The target was acyl carrier protein.

Target sequence: MATTSTTLSKLRTVLTEHIGLDQQTVSGAGDSSLTELGVDSIGVIELEKELFEPHGVDMPEEAPTMTITQIAAYLDGATRSED

Starting nanobody, numbered sequentially along its chain: QVQLQESGGGLVQAGGSLRLSCAVSGSNFIAYLIGWYRQAPGKQREFVASILAEGFTLYRDSVKGRFTISRDNAKNTVYLQMNSLKPEDTAVYYCNAIDLDSVQRGTVIDYWGQGTQVTVSS

All structures and binding effects described here were computed, not measured.

## Step 1: positions 50 and 108

In p.Ser50Glu + p.Val108Asn, CDR2 lost a serine that lay against target Tyr74, and CDR3 lost a valine that contacted target Asp76 and Arg80 and formed a backbone hydrogen bond with Thr3. The variant ranked far worse than its parent, the starting design, and could not be placed reliably on the target. Either burying a charge beside the tyrosine or giving up the valine's nonpolar surface could have been responsible.

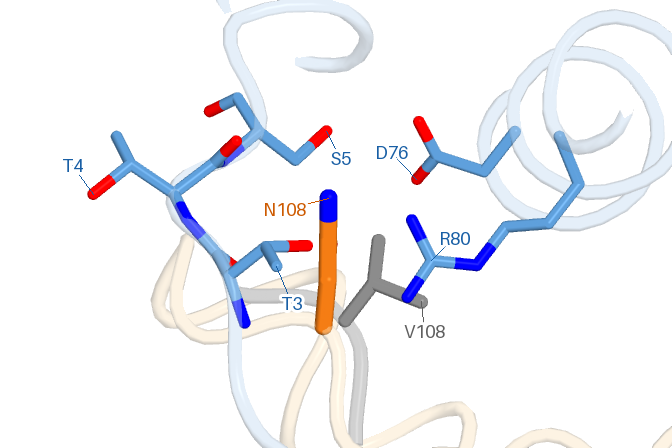
Binder p.Val108Asn near target Thr3, Asp76 and Arg80, with the variant laid onto the parent's pose (old side chain gray, new one orange, target blue). Here and below, any dashes link polar atoms that lie close in one sampled model; the text follows the consensus of the predictions, so the two can differ.

## Step 2: positions 100 and 107

Both mutations in p.Leu100Val + p.Thr107Glu fell in CDR3, where Leu100 only grazed target Thr69 and Ala73, and Thr107 only grazed Thr3 and Ser5. Predicted binding was stronger, and the variant became the parent. Val100 settled against target Ala73, framework Trp112 gained contact with target Arg80, and Glu107 remained peripheral. The shorter valine may have fitted the target helix more closely, but neither mutation was tested alone.

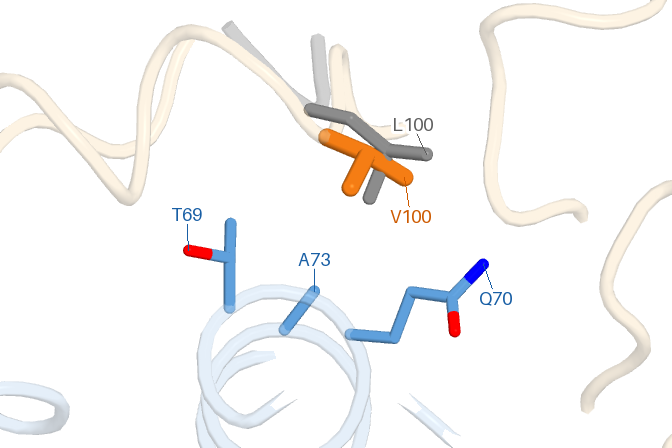
Binder p.Leu100Val beside target Thr69, Gln70 and Ala73.

## Step 3: position 30

The mutation p.Ile30Gly removed a CDR1 side chain that had no consistent contact with the target. The ranking was essentially unchanged, and the parent was kept. Glycine made no lasting contact either, suggesting that this position lay outside the interface.

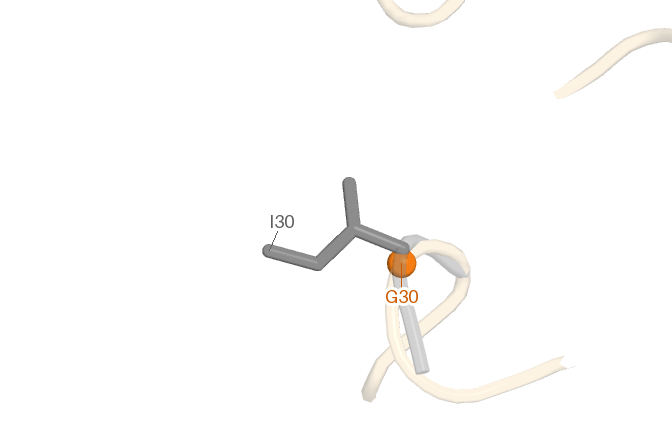
Binder p.Ile30Gly, with no target residue close enough to be drawn.

## Step 4: positions 30 and 52

In p.Ile30Gly + p.Leu52Ile, the same glycine was paired with a change in CDR2, where Leu52 rested against target Gln70 and Tyr74 and hydrogen-bonded to Tyr74 through its backbone. This variant was predicted to bind more tightly, and both mutations were carried forward. Ile52 kept those interactions, Gly30 stayed clear of the target, and binder Phe56 lost its packing against Tyr74. Since the glycine alone had been neutral, the isoleucine probably supplied the gain, although the contacts did not show how.

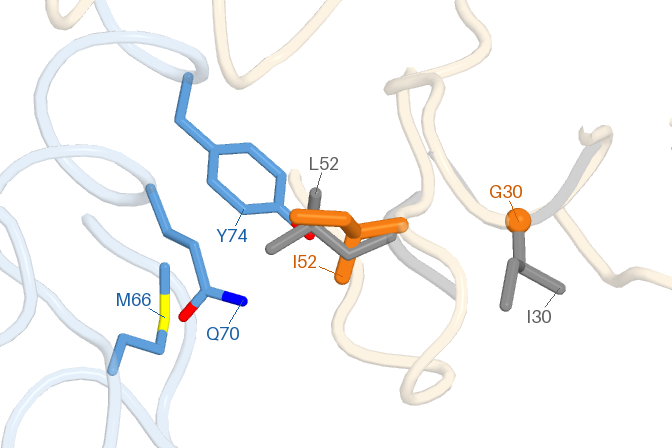
Binder p.Leu52Ile and p.Ile30Gly, with target Met66, Gln70 and Tyr74.

## Step 5: position 54

With p.Glu54Gln, an amide replaced a CDR2 carboxylate that hydrogen-bonded to target Gln70. Predicted binding stayed about level, so the parent stood. Gln54 merely brushed Gln70, which suggested that the lost hydrogen bond had been worth little, as is common where water can substitute.

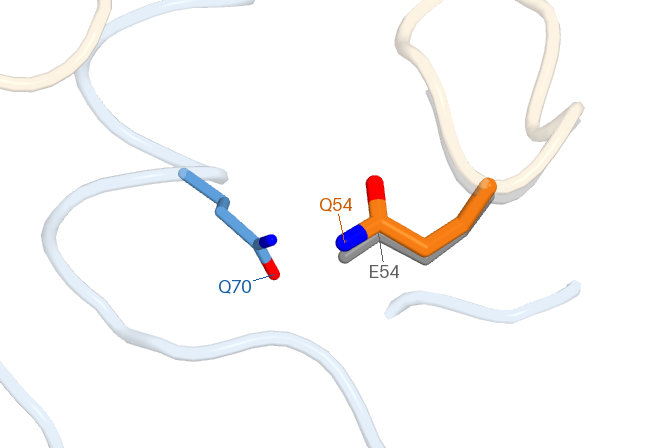
Binder p.Glu54Gln next to target Gln70.

## Step 6: position 98

The mutation p.Ile98Val trimmed one carbon from a CDR3 residue in light contact with target Ala73, Asp76, Gly77 and Arg80. It was predicted to weaken binding greatly and was dropped. Of those four residues, Val98 reached only Arg80, and only just. Binder Val100 lost its packing against Ala73, and Tyr37 and Trp112 lost theirs against Arg80. New contacts, including a hydrogen bond from Tyr37 to Arg80, did not compensate. Ile98 probably filled a space that supported its neighbours, despite its faint direct contacts.

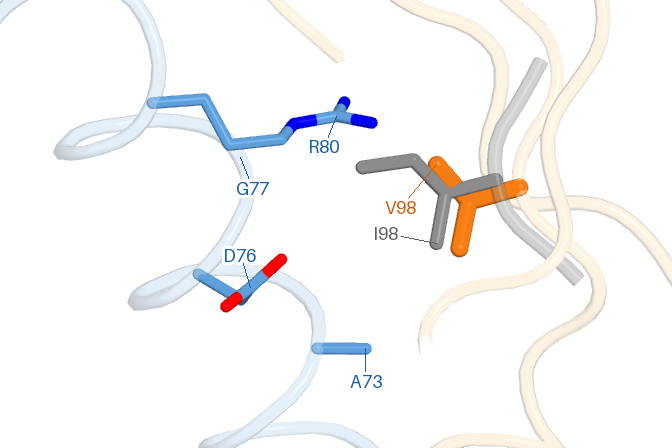
Binder p.Ile98Val facing target Ala73, Asp76, Gly77 and Arg80.

## Step 7: positions 50 and 51

Two aromatic rings entered CDR2 with p.Ser50Tyr + p.Ile51Tyr, replacing residues that each skimmed target Tyr74 in the parent. The variant was far inferior by the score and yielded no dependable binding arrangement. Tyr50 may have crowded the target helix, or Tyr51 may have disturbed the nanobody's own core, toward which this position usually points.

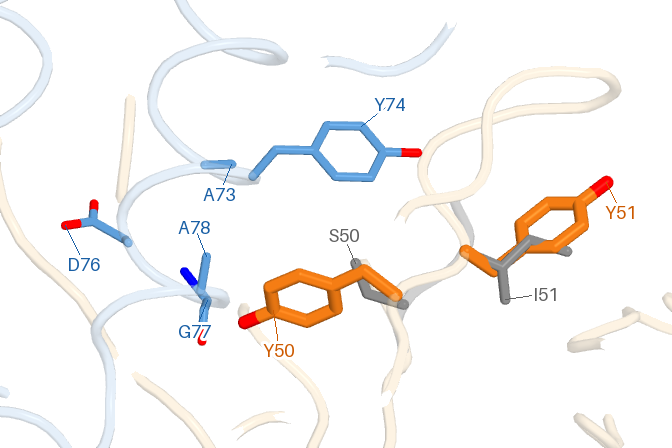
Binder p.Ser50Tyr + p.Ile51Tyr near target Ala73, Tyr74 and Gly77, with the variant laid onto the parent's pose.

## Step 8: positions 50 and 106

The pair p.Ser50Val + p.Gly106Val altered the serine beside target Tyr74 and a CDR3 glycine that shared a backbone hydrogen bond with target Ser5. Predicted binding was much weaker, and the parent was retained. The modelled complex was too uncertain to give contacts. Valine could have been too bulky at either site, and at 106 it could also have excluded a backbone conformation open to glycine.

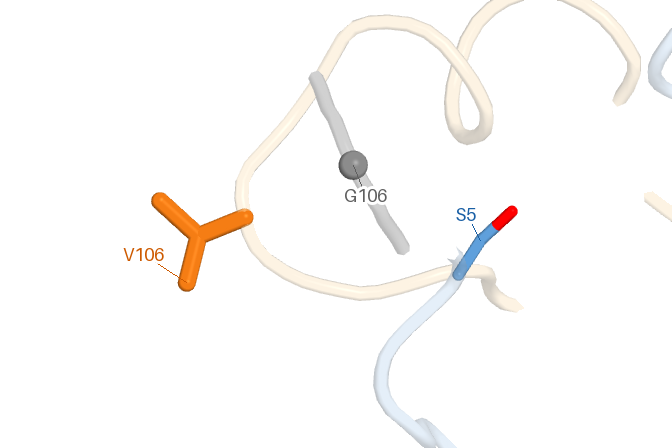
Binder p.Gly106Val by target Ser5, with the variant laid onto the parent's pose.

## Step 9: positions 33 and 103

In p.Leu33Glu + p.Val103Glu, acids replaced CDR1 Leu33, which covered target Ala73 and Tyr74, and CDR3 Val103, which covered Ala72 and Ala73. The design ranked far below the parent, with no trustworthy placement on the target. Alanine methyl groups offer a carboxylate nothing in return for the water it sheds, so either mutation could plausibly have spoiled this nonpolar patch.

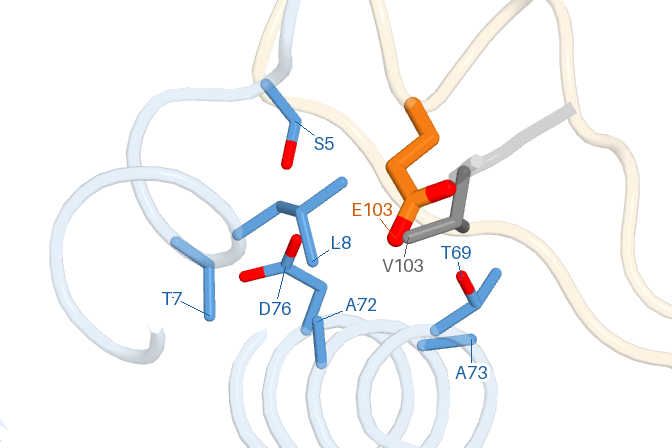
Binder p.Val103Glu near target Ala72, Ala73 and Asp76.

## Step 10: positions 56 and 110

The variant p.Phe56Met + p.Asp110Met changed both ends of the interface. CDR2 Phe56 lay against target Glu62 and Met66 and made a backbone hydrogen bond to Tyr74, while CDR3 Asp110 formed a salt bridge with target Arg80 and a backbone hydrogen bond with Met1. It was predicted to bind far more weakly than the parent. No convincing complex emerged, and the likely costs of losing a rigid ring and a charge pair could not be separated.

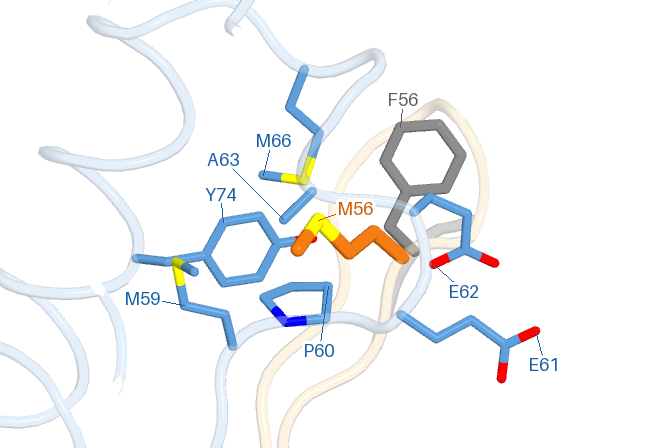
Binder p.Phe56Met near target Pro60, Glu62, Met66 and Tyr74, with the variant laid onto the parent's pose.

## Step 11: position 104

The mutation p.Gln104Ala shortened a CDR3 residue that, in the parent, only brushed target Leu8, Gly30, Asp31 and Thr69. It made no clear difference to the ranking and was not adopted. Ala104 stayed in marginal contact with Leu8 and Thr69, so the glutamine's amide appeared dispensable.

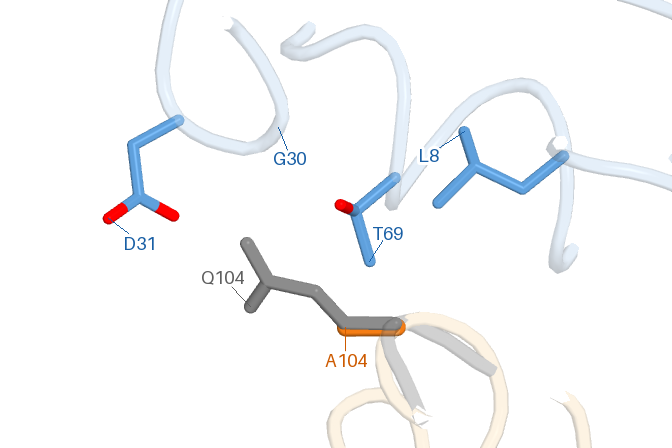
Binder p.Gln104Ala with target Leu8, Gly30, Asp31 and Thr69.

## Step 12: positions 51 and 110

With p.Ile51Ala + p.Asp110Thr, the changes fell on the isoleucine that skimmed target Tyr74 and the aspartate that paired with target Arg80 and Met1. Predicted binding was far weaker than the parent's. Thr110 kept the backbone hydrogen bond to Met1 but lost the salt bridge, and Ala51 had no regular target contact. Binder Tyr37, Glu54 and Leu58 also lost interactions with target Arg80, Gln70 and Met59, respectively. The missing charge pair was a plausible cause, but so was a cavity beneath CDR2.

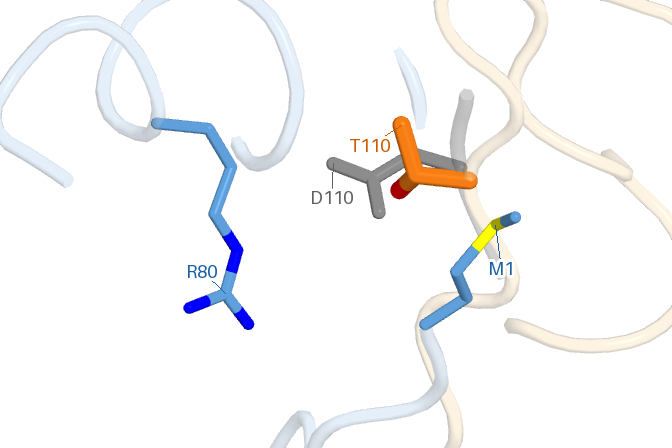
Binder p.Asp110Thr with target Met1 and Arg80.

## Step 13: positions 50 and 57

In p.Ser50Glu + p.Thr57Glu, two acids entered CDR2, where Ser50 lightly touched target Tyr74 and Thr57 lightly touched Pro60 and Tyr74. The variant ranked much worse than the parent, and its position on the target was unresolved. Added negative charge probably suited neither the tyrosine's ring nor the acidic target loop nearby. Glu50 was shared with step 1, which raised suspicion without isolating it.

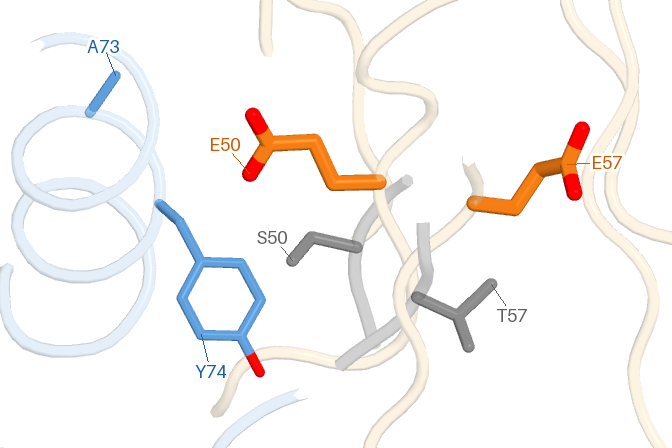
Binder p.Ser50Glu + p.Thr57Glu near target Ala73 and Tyr74.

## Step 14: position 52

The mutation p.Ile52Tyr enlarged the CDR2 residue that contacted target Gln70 and Tyr74 and made a backbone hydrogen bond to the latter. It was inferior by the score and was set aside. Tyr52 lay against Gln70 and hydrogen-bonded to its backbone, but lost Tyr74, and the nanobody shifted. Binder Tyr37 and Phe47 gained contacts with target Ala78 and Tyr74, respectively, while Leu33 left Tyr74 and Tyr37 left Arg80. The ring seemed too large for a site that had accepted leucine and isoleucine.

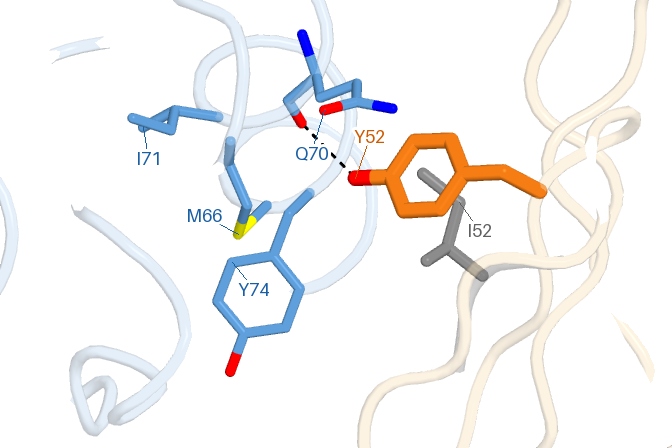
Binder p.Ile52Tyr among target Met66, Gln70, Ile71 and Tyr74.

## Step 15: position 57

With p.Thr57Pro, proline replaced the CDR2 threonine at the fringe of target Pro60 and Tyr74. The mutation was predicted to strengthen binding, and this design became the parent. Pro57 itself only grazed target Pro60 and Glu62, but neighbouring Leu58 gained packing against Pro60, while Ile52 lost its packing against Gln70. Proline restricts the backbone, so it may have helped by holding Leu58 in a favorable position.

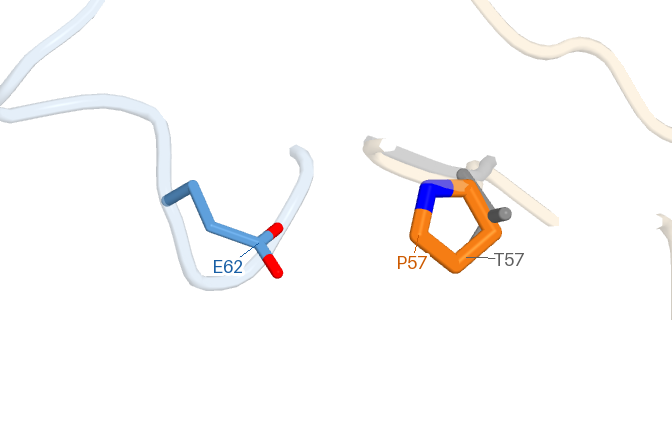
Binder p.Thr57Pro near target Glu62.

## Step 16: positions 50 and 58

The pair p.Ser50Val + p.Leu58Ile changed the serine next to target Tyr74 and a CDR2 leucine nestled among target Phe52, Val57, Met59, Pro60 and Tyr74. The variant was predicted to bind much more weakly, leaving the parent in place. Val50 pressed against Tyr74, and Ile58 contacted Pro60, Met66 and Tyr74 but no longer Phe52, Val57 or Met59. Binder Phe47 traded target Val57 and Gly77 for Tyr74, and Tyr37 lost its packing against Arg80. Either branched side chain could have pushed this face out of its hydrophobic seat.

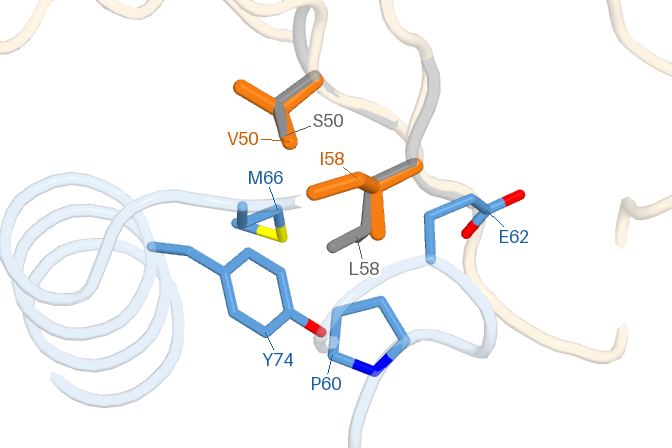
Binder p.Leu58Ile and p.Ser50Val with target Pro60, Glu62, Met66 and Tyr74, with the parent laid onto the variant's pose.

## Step 17: positions 58 and 108

In p.Leu58Met + p.Val108Phe, other hydrophobic residues replaced Leu58, in the patch around target Phe52 and Pro60, and Val108, which lay against target Ser5, Asp76 and Arg80 and hydrogen-bonded to the Thr3 backbone. Predicted binding was comparable, and the parent remained. Met58 kept most of the leucine's partners, exchanging target Met59 for Asp58, and Phe108 kept all of the valine's, although binder Asp110 lost its backbone bond to Met1. Both sites appeared to tolerate these nonpolar substitutes, unless opposing effects had cancelled.

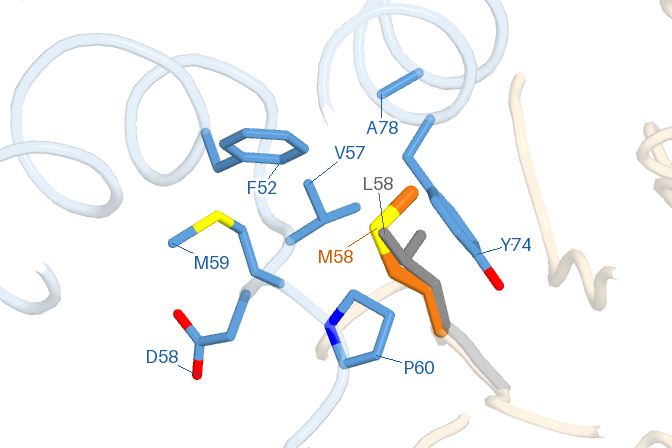
Binder p.Leu58Met among target Phe52, Val57, Asp58, Pro60 and Tyr74.

## Step 18: position 108

The mutation p.Val108Glu put a charge on the CDR3 residue that contacted target Thr3, Ser5, Asp76 and Arg80. It ranked worse and was not kept. Glu108 sat against the like-charged Asp76 and lost the other three partners, including the backbone bond to Thr3. Farther away, binder Leu58 lost target Phe52 and Val57. Repulsion from Asp76 probably unsettled the loop, and no salt bridge with Arg80 formed to offset it.

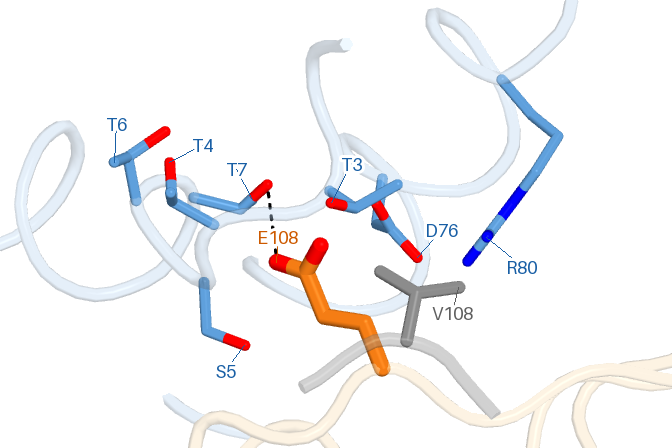
Binder p.Val108Glu near target Thr3, Ser5, Asp76 and Arg80.

## Step 19: position 104

With p.Gln104Leu, a hydrophobic side chain replaced the CDR3 glutamine loosely adjoining target Leu8, Gly30, Asp31 and Thr69. The ranking hardly moved, and the parent was kept. Leu104 made only glancing contact with Leu8, Gly30 and Thr69. Together with the alanine result, this suggested a tolerant position at the rim.

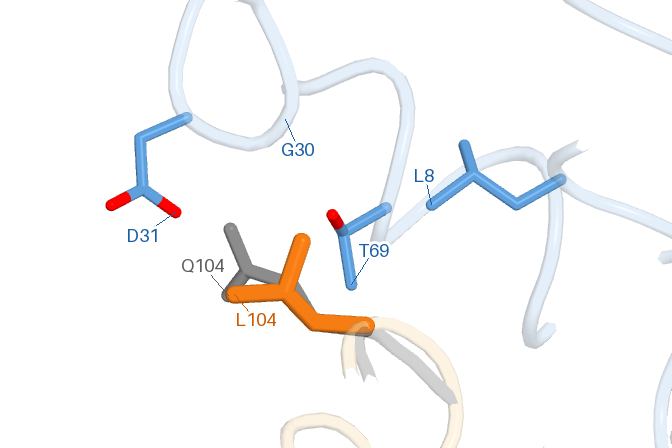
Binder p.Gln104Leu with target Leu8, Gly30, Asp31 and Thr69.

## The best design and the target's preferences

The best design came from step 15 and carried p.Ile30Gly + p.Leu52Ile + p.Thr57Pro + p.Leu100Val + p.Thr107Glu. It ranked far better than the starting nanobody, and its interface was modelled with confidence.

Final sequence: QVQLQESGGGLVQAGGSLRLSCAVSGSNFGAYLIGWYRQAPGKQREFVASIIAEGFPLYRDSVKGRFTISRDNAKNTVYLQMNSLKPEDTAVYYCNAIDVDSVQRGEVIDYWGQGTQVTVSS

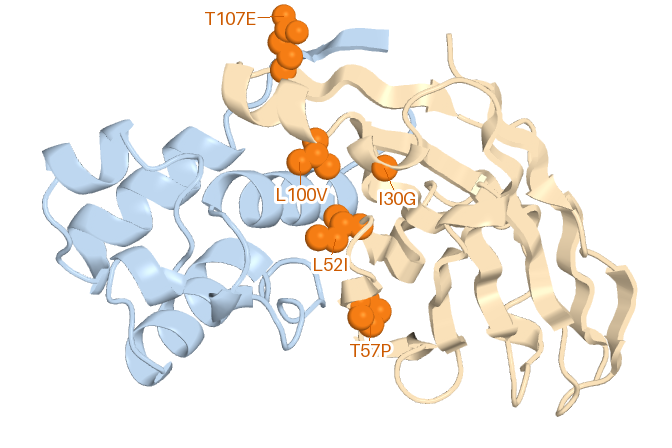
The whole final complex, with the target pale blue, the binder pale orange and the side chains that differ from the start as orange spheres.

The predictions favored close nonpolar cover of the target helix from Ala72 to Ala78. Binder Leu33, Ile52, Val100 and Val103 provided it around Ala73 and Tyr74, apparently supported by Ile98. Binder Phe47 and Leu58 extended that cover to the patch formed by target Phe52, Val57, Met59 and Pro60, and Phe56 reached Met66. Isoleucine was the preferred residue tried at binder position 52 and proline at 57, while 58 appeared to accept leucine or methionine.

At the other end, the favored design ran CDR3 along the target's N-terminus, with backbone hydrogen bonds from Gly106, Val108 and Asp110 to target Ser5, Thr3 and Met1. Position 108 did best with a hydrophobic side chain. Target Arg80 was met by binder Tyr37 and Trp112 and by the acid at 110. Binder positions 30, 54 and 104 tolerated the changes tried.

The predictions argued against shortening binder Ile98, an aromatic ring at 52 and an acid at 108 beside target Asp76. They also disfavored every variant that enlarged Ser50, replaced Ile51, Phe56, Gly106 or Asp110, or put acids at 33 and 103. Those changes were only tested in pairs, so the case for keeping each of these residues was less certain.